The target is a SIMPL domain-containing protein from Aquimarina.

Target sequence: MKKLVFIVFLLTVTSVISQENNATLTIVGEANKQIEIDSYSLTISLRQIVANGNLNFELASLSQTTQNYKDKLKTIGVDFSKFKKNVLYQLYASYSEVNDVSYYNYATTSEEEMIKIIKQKMNGLTIVQVEAVAKEKNNTEWSALTLAAIEDAKVKAKKTADHLNKKLGRIVKVENSDSRTQYINMYKPREIQKHLVTVTFTLE

Starting binder: MRERWLVIRVERHGDWLNINVYEADEDPDPLVLRDPRGRRLRSFLVPYDGDPQAAADVAFNVRFYAFLYPGYRVEVPYRLLR

Backbone model:
């Protein structure tokens, strides 16, 4: 899905040029977006443990490593059954991993719970990443951001048209490829983020 | 046609690496490690204690995100590629 969206975006930039007697101008408009942390997302891997990388000398199976982690989470009141397998990571990893490995995701709104979980350490467990996920904007808020970004694009397009001694025409295309899921840099939590919209105008 | 860039920036904060993935609409200067202008696609923390496995897991994550965005040029601080 995301790859198709990016491909279409790239192609639309290149394909507009061919219209007879219709020059166009494509501008990216932006609007500042207020972001609040909604939840924390964890990705882990659990793996088979072998001596010196030798699969013939297994110290713990993937199943045993998984059970050990499940037991460890119980001691802090966390239910492993709420962890979801990440099939995409698993498929991508199968190319390069010789040990049995599984990838899991877990999400919580509780910073305290996430901190407790990431402090758990054991052989065969790796914390792959931790993310702060932003509160999703509702349709009204999203629409307002899009309109603000379009207005920014109009201002930028007007300036460019003036420099070309051309008149800025009407909007003929609006593309919004921005993801509704937003990620927060936890070391810059007050950083202003941008909503981006690509707008194509006619030039007269 | 303008080229688009997938720019990956890494900052170490104690035993954590803060990794940010940006889409940028200008050619990044490879000699300047700064946040590019552009849309942030992902931001995450990975633990980093200098263990070779930790470094491999960071490299795996970086390659995975590069895989998700084909058709972009990718800029990564080369110390992660070791």
């Amino acid at each position: 899905m995301k790859k198709l969206v990016f491909i279409v975006f790239l192609l639309t930039v290149t394909s507009v040029i061919s219209q007879e007697n219709n020059a166009t101008l494509t501008i990216v408009g932006e609007a500042n977006k207020q972001i609040e942390i909604d939840s924390y997302s964890l990705t882990i891997s659990l793996r088979q443990i072998v001596a010196n990388g030798n699969l013939n000398f297994e110290l713990a199976s993937l199943s045993q490593t998984t059970q050990n982690y499940k037991d460890k989470l119980k001691t802090i009141g966390v239910d492993f059954s709420k962890f979801k397998k990440n099939v995409l990571y698993q498929l991508y990893a199968s190319y390069s991993e010789v040990n049995d490995v599984s990838y899991y995701n877990y999400a919580t709104t509780s910073e305290e719970e996430m901190i407790k979980i990431i402090k758990q350490k054991m052989n065969g467990l790796t914390i792959v990443q931790v993310e702060a996920v932003a509160k999703e904007k509702n349709n009204t808020e999203w629409s307002a951001l899009t309109l603000a970004a379009i207005e920014d694009a109009k201002v930028k397009a007007k300036k460019t048209a003036d420099h070309l001694n051309k008149k800025l025409g009407r909007i003929v295309k609006v593309e919004n490829s921005d993801s509704r899921t937003q990620y927060i840099n936890m070391y810059k939590p007050r950083e202003i983020q941008k909503h981006l919209v690509t707008v194509t105008f006619t030039l007269e | 046609m303008r080229e688009r860039w997938l720019v990956i920036r890494v900052e170490r904060h104690g035993d954590w690496l803060n990794i940010n993935v940006y889409e940028a609409d200008e050619d990044p200067d490879p000699l300047v490690l700064r946040d590019p202008r552009g849309r942030r696609l992902r931001s995450f923390l990975v633990p980093y204690d200098g263990d070779p496995q930790a470094a491999a897991d960071v490299a795996f994550n970086v390659r995975f995100y590069a895989f998700l965005y084909p058709g972009y040029r990718v800029e990564v601080p080369y110390r992660l590629l070791r």

Every structure and outcome here is a computed prediction, with nothing measured in a lab.

## Trial 1

Binder S43, on strand 3, rests against target Y183, and binder Y65, on helix 1, hydrogen-bonds to target Q129. What happens to affinity when S43G/Y65F is introduced?

Prediction: Affinity holds about steady, and the starting binder remains the current lead. G43 only grazes the target and F65 has no stable contact, while binder N20 and R40 pick up target N185 and Y183. Both hydroxyls seem dispensable, though the new contacts may compensate.

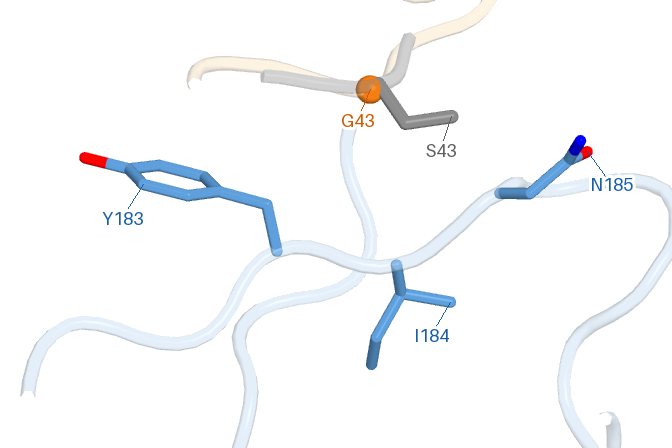
S43G near target Y183, I184 and N185, with the old side chain gray, the new one orange and target residues blue. The close-ups each come from a single predicted structure, whose polar contacts are dashed; a bond that most other predictions lack is treated as absent in the text.

## Trial 2

Binder R39, on strand 3, hydrogen-bonds to the backbone of target S177 and touches D178. Binder D57, on the helix, lies against target T126. Does R39E/D57Q reduce how well the binder holds on?

Prediction: No, the modelled hold becomes firmer, and this becomes the current lead. E39 hydrogen-bonds to target S177 and meets L196, while Q57 brushes target T126 and V128. Removing a charge beside that partly nonpolar patch may help, but neither swap is tested alone.

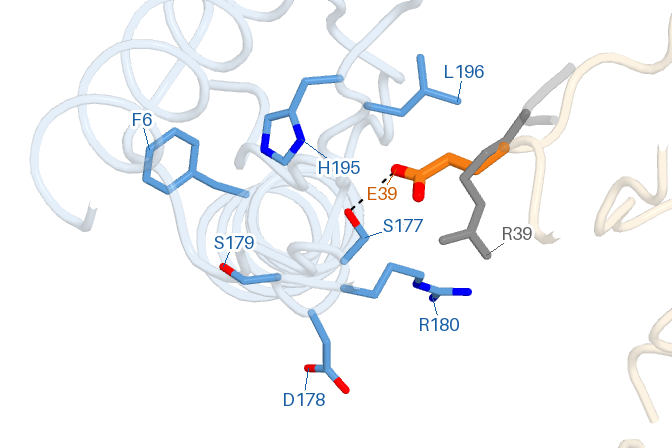
R39E near target S177, D178 and L196.

## Trial 3

Binder N20, on strand 2, just reaches target N185, and binder R63, on the helix, skims target Y92. Does binding survive N20Q/R63I intact?

Prediction: No, it is expected to weaken sharply, so both swaps are dropped. The binder can no longer be placed reliably on the target. The faint original contacts do not explain so large a loss.

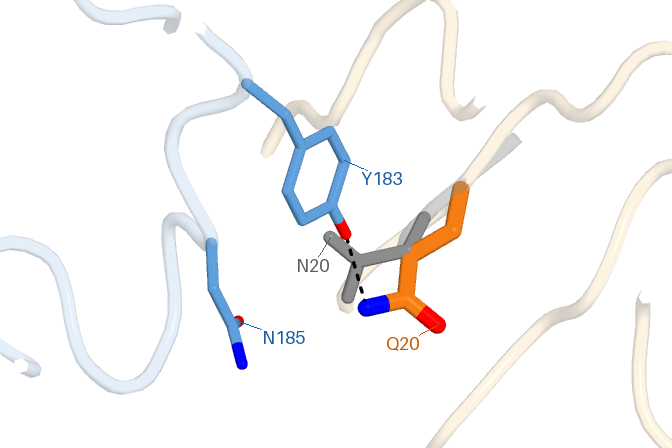
N20Q near target Y183 and N185.

## Trial 4

Binder E39 contacts target S177 and L196, and binder F60, on the helix, leans on target Y89 and Y92. What does E39R/F60R do to affinity?

Prediction: It raises computed affinity, and both swaps join the current lead. R39 recovers its original contacts. R60 stays against target Y89 and forms a salt bridge with E97, despite the target's positive R47 nearby. Binder Q57 gains a hydrogen bond to target Y89 and contact with V128. Arginine plausibly suits position 60 because its long stem can lie along a ring while its tip pairs with an acid.

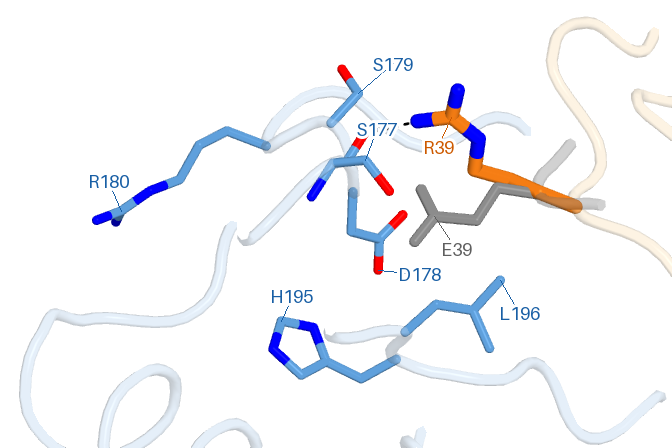
E39R near target S177, D178 and L196.

## Trial 5

Binder R60 pairs with target E97, and binder F64, a helical turn away, nestles among target L88, Y89 and Y92. What is the consequence of R60Q/F64S for target engagement?

Prediction: Probably far weaker engagement, so the current lead stays. Neither new residue keeps a lasting contact. Losing a salt bridge and a large hydrophobic ring together likely unseats the helix, though their shares cannot be separated.

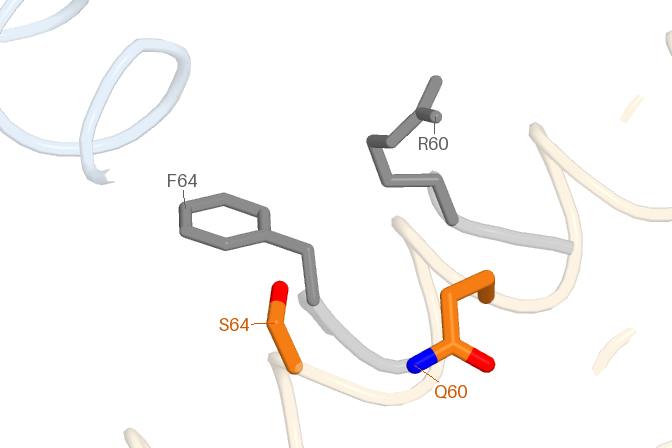
R60Q/F64S, with the old binder laid onto the new pose and no target residue close enough to draw.

## Trial 6

On the helix, binder N61 hydrogen-bonds to target Y89 and the V128 backbone, while binder Y65 bonds to and rests on target Q129. Is binding lost with N61Q/Y65N?

Prediction: Yes, modelled binding declines, and the swaps are discarded. Q61 bonds to target Y89 and Q129 but misses the backbone. N65 has no steady partner, and binder Q57 loses target Y89 and V128. The longer amide may disturb this network, or the ring at 65 may be missed.

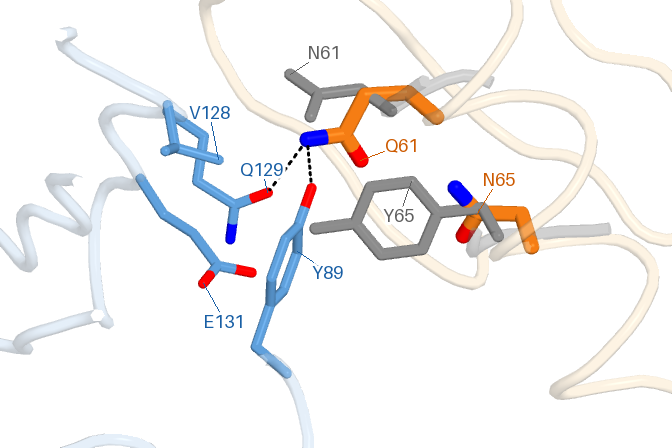
N61Q/Y65N near target Y89, V128 and Q129.

## Trial 7

Binder L41, on strand 3, grazes target Y183, and binder Y65 sits against target Q129. What happens to affinity when L41Q/Y65A is introduced?

Prediction: Affinity falls, leaving the current lead unchanged. Q41 still only grazes, A65 loses contact, and D35, in a binder loop, loses its salt bridge to target K188. Since phenylalanine is tolerated at 65 in trial 1, the ring may matter more than its hydroxyl, although L41Q could contribute.

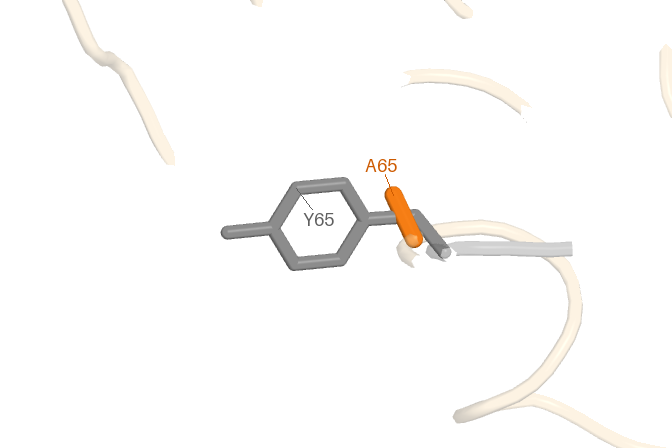
Y65A, with the old binder overlaid on the new pose and no target residue near enough to show.

## Trial 8

Binder N18, on strand 2, hydrogen-bonds to target N185 and touches Y187, while binder R60 engages target Y89 and E97. Does N18V/R60F reduce the binder's hold?

Prediction: Yes, the expected hold is greatly reduced, and neither swap is kept. No dependable bound arrangement emerges. Valine's side chain cannot hydrogen-bond, and phenylalanine cannot form a salt bridge. Earlier leads dock with F60, which casts suspicion on N18V or the combination.

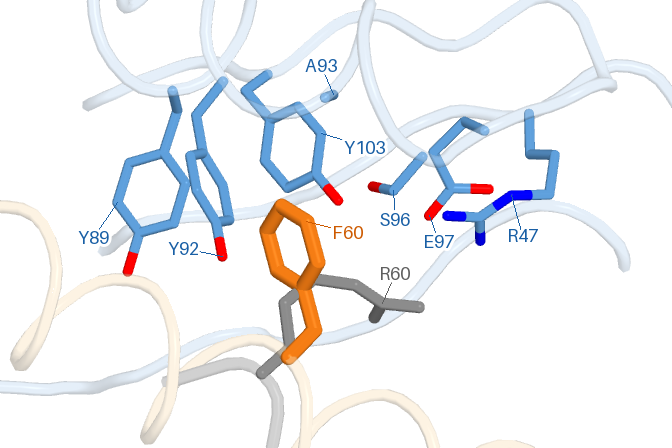
R60F near target R47, Y89, Y92 and E97.

## Trial 9

Binder N18 bonds to target N185, and binder N61 to target Y89 and V128. Does binding survive N18I/N61H intact?

Prediction: No, computed binding weakens greatly, and the current lead stands. I18 lies against target M186 and Y187 without the N185 bond. H61 rests on target V128 and bonds to Q129, and binder D35 loses its salt bridge. A second large drop with a nonpolar residue at 18 suggests that this site needs a polar group, though H61's part is not isolated.

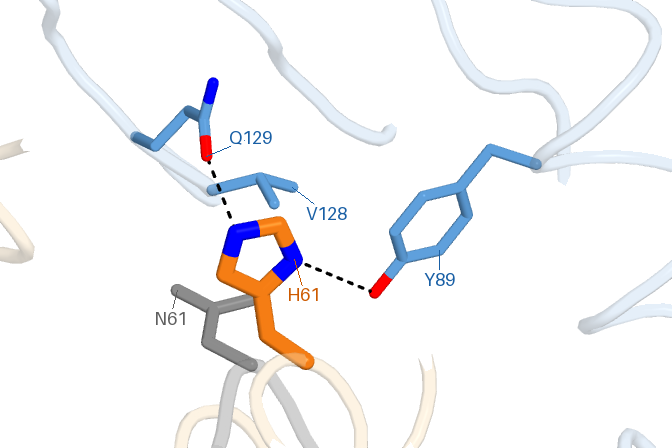
N61H near target Y89, V128 and Q129.

## Trial 10

Binder E11, on strand 1, brushes target K188, and binder R60 spans target Y89 and E97. What does E11L/R60K do to affinity?

Prediction: It reduces modelled affinity, so the swaps are set aside. L11 has no stable contact. K60 keeps the salt bridge to target E97 but no longer lies against Y89, and binder D35 parts from target K188. Charge alone may be insufficient at 60, where arginine also offers a broad, flat end, but E11L could share the blame.

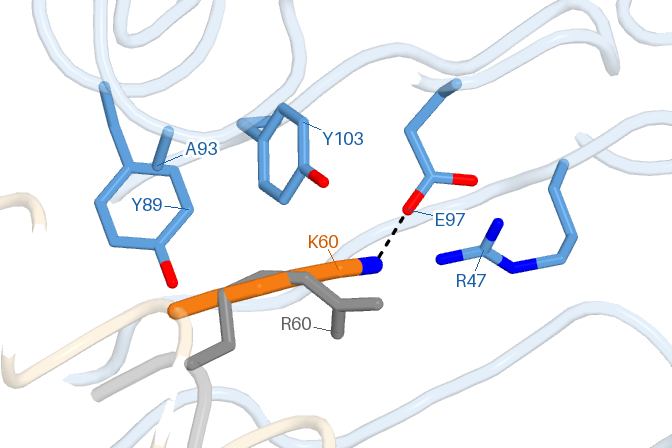
R60K near target R47, Y89 and E97.

## Trial 11

Binder F44, on strand 3, covers target Q129 and E131, and binder N61 bonds to target Y89 and the V128 backbone. What does F44Y/N61D mean for target engagement?

Prediction: Probably much weaker engagement, so the current lead is retained. Y44 only skims the target strand, D61 makes no lasting contact, and binder Q57 loses its partners. Aspartate lacks asparagine's hydrogen-bond donor and is costly to bury, which may explain the loss. The added hydroxyl at 44 may also fit poorly.

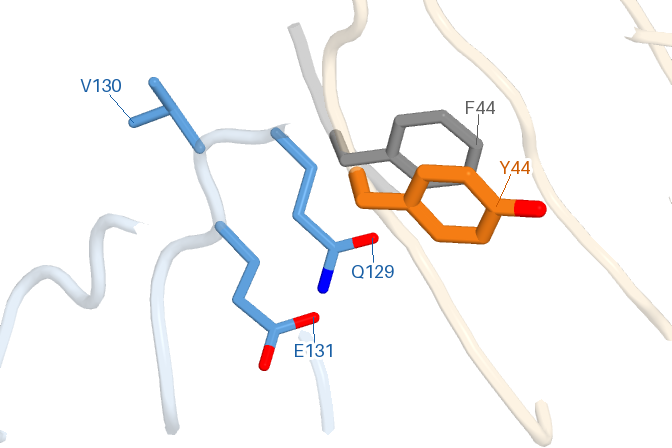
F44Y near target Q129, V130 and E131.

## Trial 12

Binder R42, on strand 3, forms a salt bridge with target E131 and touches Y183, while binder R60 pairs with target E97. Is binding lost with R42Y/R60Y?

Prediction: Yes, expected binding declines steeply, and both arginines stay. Y42 still touches target Y183, and Y60 hydrogen-bonds to target S96 and E97, but both salt bridges vanish. Neutral contacts appear to be a poor substitute at one or both acidic sites.

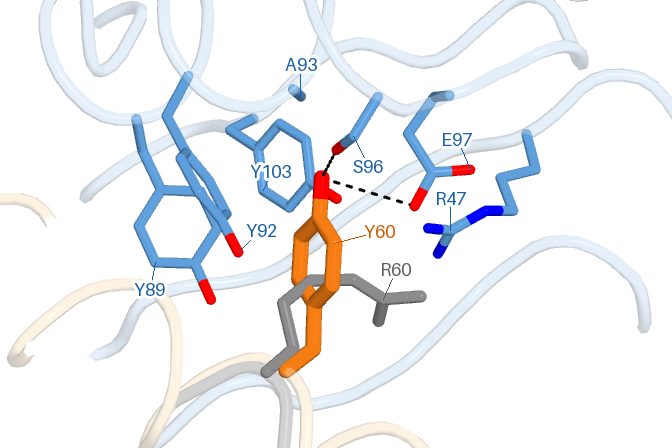
R60Y near target Y89, S96 and E97.

## Trial 13

Binder N20 and R63 make only glancing contact with target N185 and Y92, respectively. What happens to affinity when N20G/R63Y is introduced?

Prediction: Affinity falls, and the current lead carries on. G20 has no steady contact, and Y63 merely skims target Y92. Binder N61 trades its bond with target Y89 for one with Q129. Glycine may loosen strand 2, or a bulky ring may not suit 63; the contacts do not settle which.

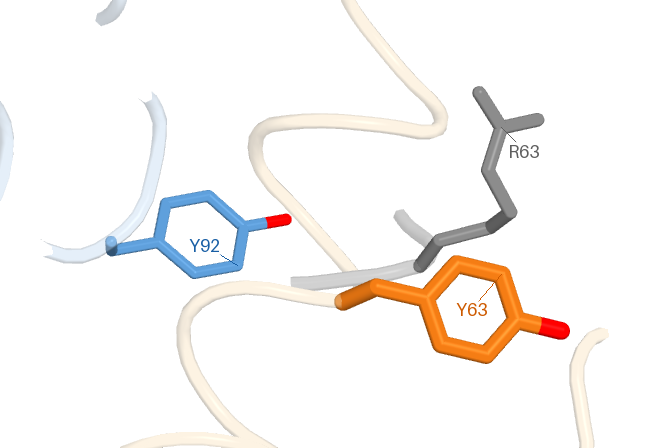
R63Y beside target Y92.

## Trial 14

Binder N18 bonds to target N185 and rests on Y187, while binder R63 grazes target Y92. Does N18D/R63G reduce the binder's hold?

Prediction: No, the computed hold becomes firmer, and this becomes the current lead. D18 keeps both contacts, and G63 still grazes target Y92. The backbones of binder R60 and F64 now hydrogen-bond to that tyrosine, and binder S43 meets target N185. Removing the side chain at 63 may let the helix settle closer, while aspartate may be a better acceptor at 18.

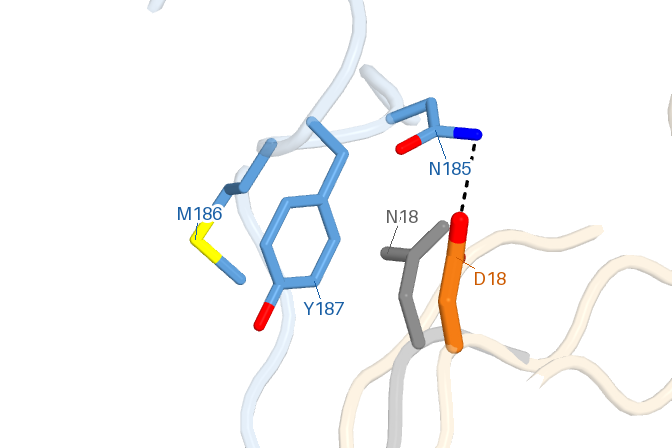
N18D near target N185, M186 and Y187.

## Trial 15

Binder Q57 hydrogen-bonds to target Y89 and touches V128, and binder Y65 bonds to target Q129. Does binding survive Q57Y/Y65E intact?

Prediction: No, modelled binding weakens severely, and the swaps are rejected. Neither new residue holds a contact, and binder R60 comes away from target Y89. Tyrosine may be too bulky at 57, and the drop again fits a preference for a ring at 65.

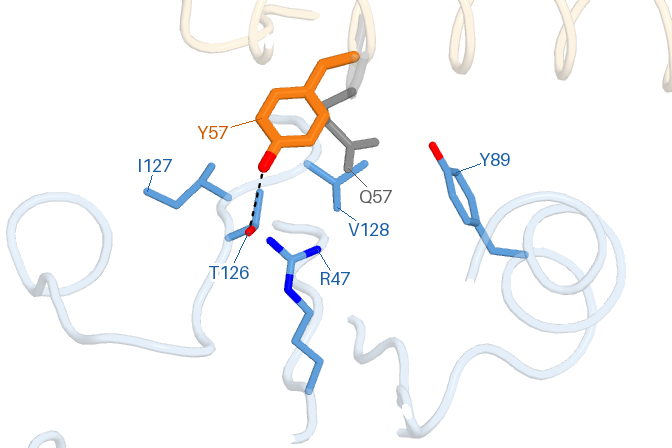
Q57Y near target Y89, T126 and V128.

## Trial 16

Binder D18 contacts target N185 and Y187, and binder Q57 contacts target Y89 and V128. What does D18N/Q57R do to affinity?

Prediction: It reduces expected affinity, so the current lead stays. N18 makes the same contacts as aspartate, whereas R57 gives up glutamine's partners and only brushes target T126. That points toward position 57, where a neutral amide may fit better than a long, charged side chain, though the lost charge at 18 could also count.

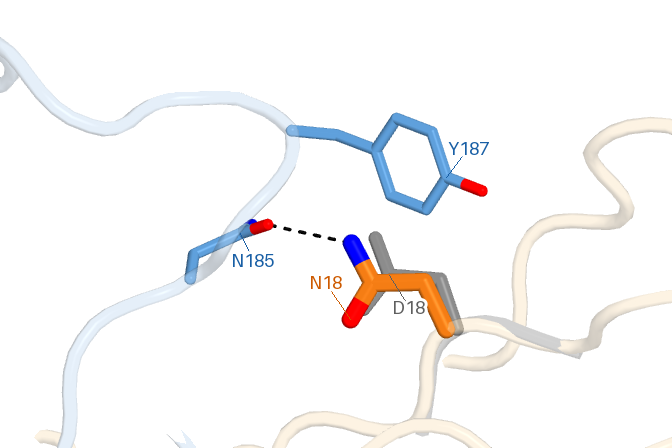
D18N near target N185 and Y187.

## Trial 17

Binder I8, on strand 1, has no stable target contact. On strand 3, binder F44 rests on target Q129, while binder L45 bonds backbone to backbone with target V130 and touches M186 and Y187. Binder N61 bonds to target Y89 and V128. What is the consequence of I8L/F44M/L45A/N61H for target engagement?

Prediction: Probably stronger engagement, and all four swaps enter the current lead. L8 stays out of the interface, M44 keeps target Q129, and A45 retains target Y187 and the backbone bond, which needs no large side chain. H61 lies on target V128 and bonds to Q129. Binder R42 gains a hydrogen bond to target Y183, and binder Q57 shifts to the backbone of target I127.

Slimmer side chains on strand 3 may permit a closer fit, but no single swap can take the credit. H61 makes the same contacts in trial 9, suggesting that the drop there comes from N18I or the different surroundings.

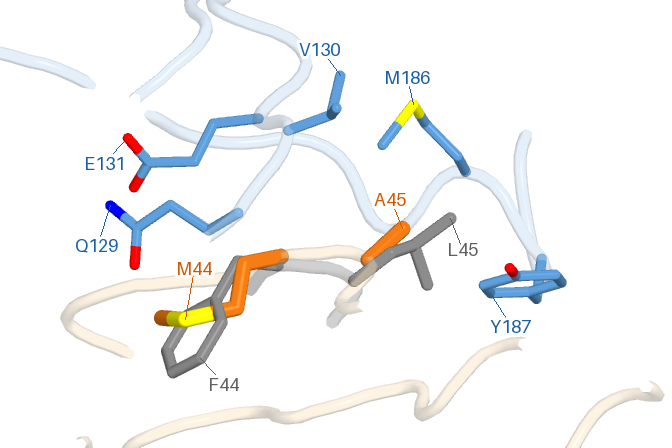
F44M/L45A near target Q129, V130, M186 and Y187.

## What the predictions favor

The best design overall comes from trial 17. It carries I8L/N18D/F44M/L45A/D57Q/F60R/N61H/R63G and is predicted to bind far better than the starting binder, with a confidently modelled interface.

Final binder: MRERWLVLRVERHGDWLDINVYEADEDPDPLVLRDPRGRRLRSMAVPYDGDPQAAAQVARHVGFYAFLYPGYRVEVPYRLLR

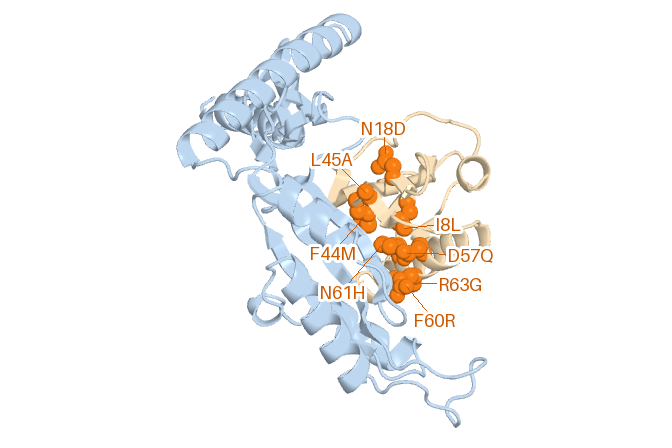
The final complex, with the target pale blue, the binder pale orange and side chains that differ from the start as orange spheres.

Because the swaps always come in groups, the preferences at each position are inferences. Along the binder's sheet, the predictions favor a backbone bond from position 45 to target V130, flanked by hydrophobic binder residues W16, M44, V46 and P47. Alanine is enough at 45. They favor a small hydrogen-bonding residue, aspartate or asparagine, at 18 facing target N185, and arginines at 40 and 42 opposite target E191 and E131.

On the binder's helix, they favor glutamine at 57, arginine at 60 against target Y89, and histidine or asparagine at 61 beside target V128. In the final model, binder R60 hydrogen-bonds to target Y103 and no longer pairs with E97, so its reach and shape may matter as much as its charge. Binder F64 and F67 supply aromatic cover for the target's helical patch of L88, Y89, L91, Y92 and Y95. Glycine is accommodated at 63, and a ring seems preferred at 65, although the final contacts do not show why.

The predictions argue against branched nonpolar residues at 18, aspartate at 61, tyrosine or arginine at 57, and replacing binder R60, particularly together with R42 or F64. Even binder N20, which hardly meets the target, deserves caution, since both trials that change it lower predicted affinity.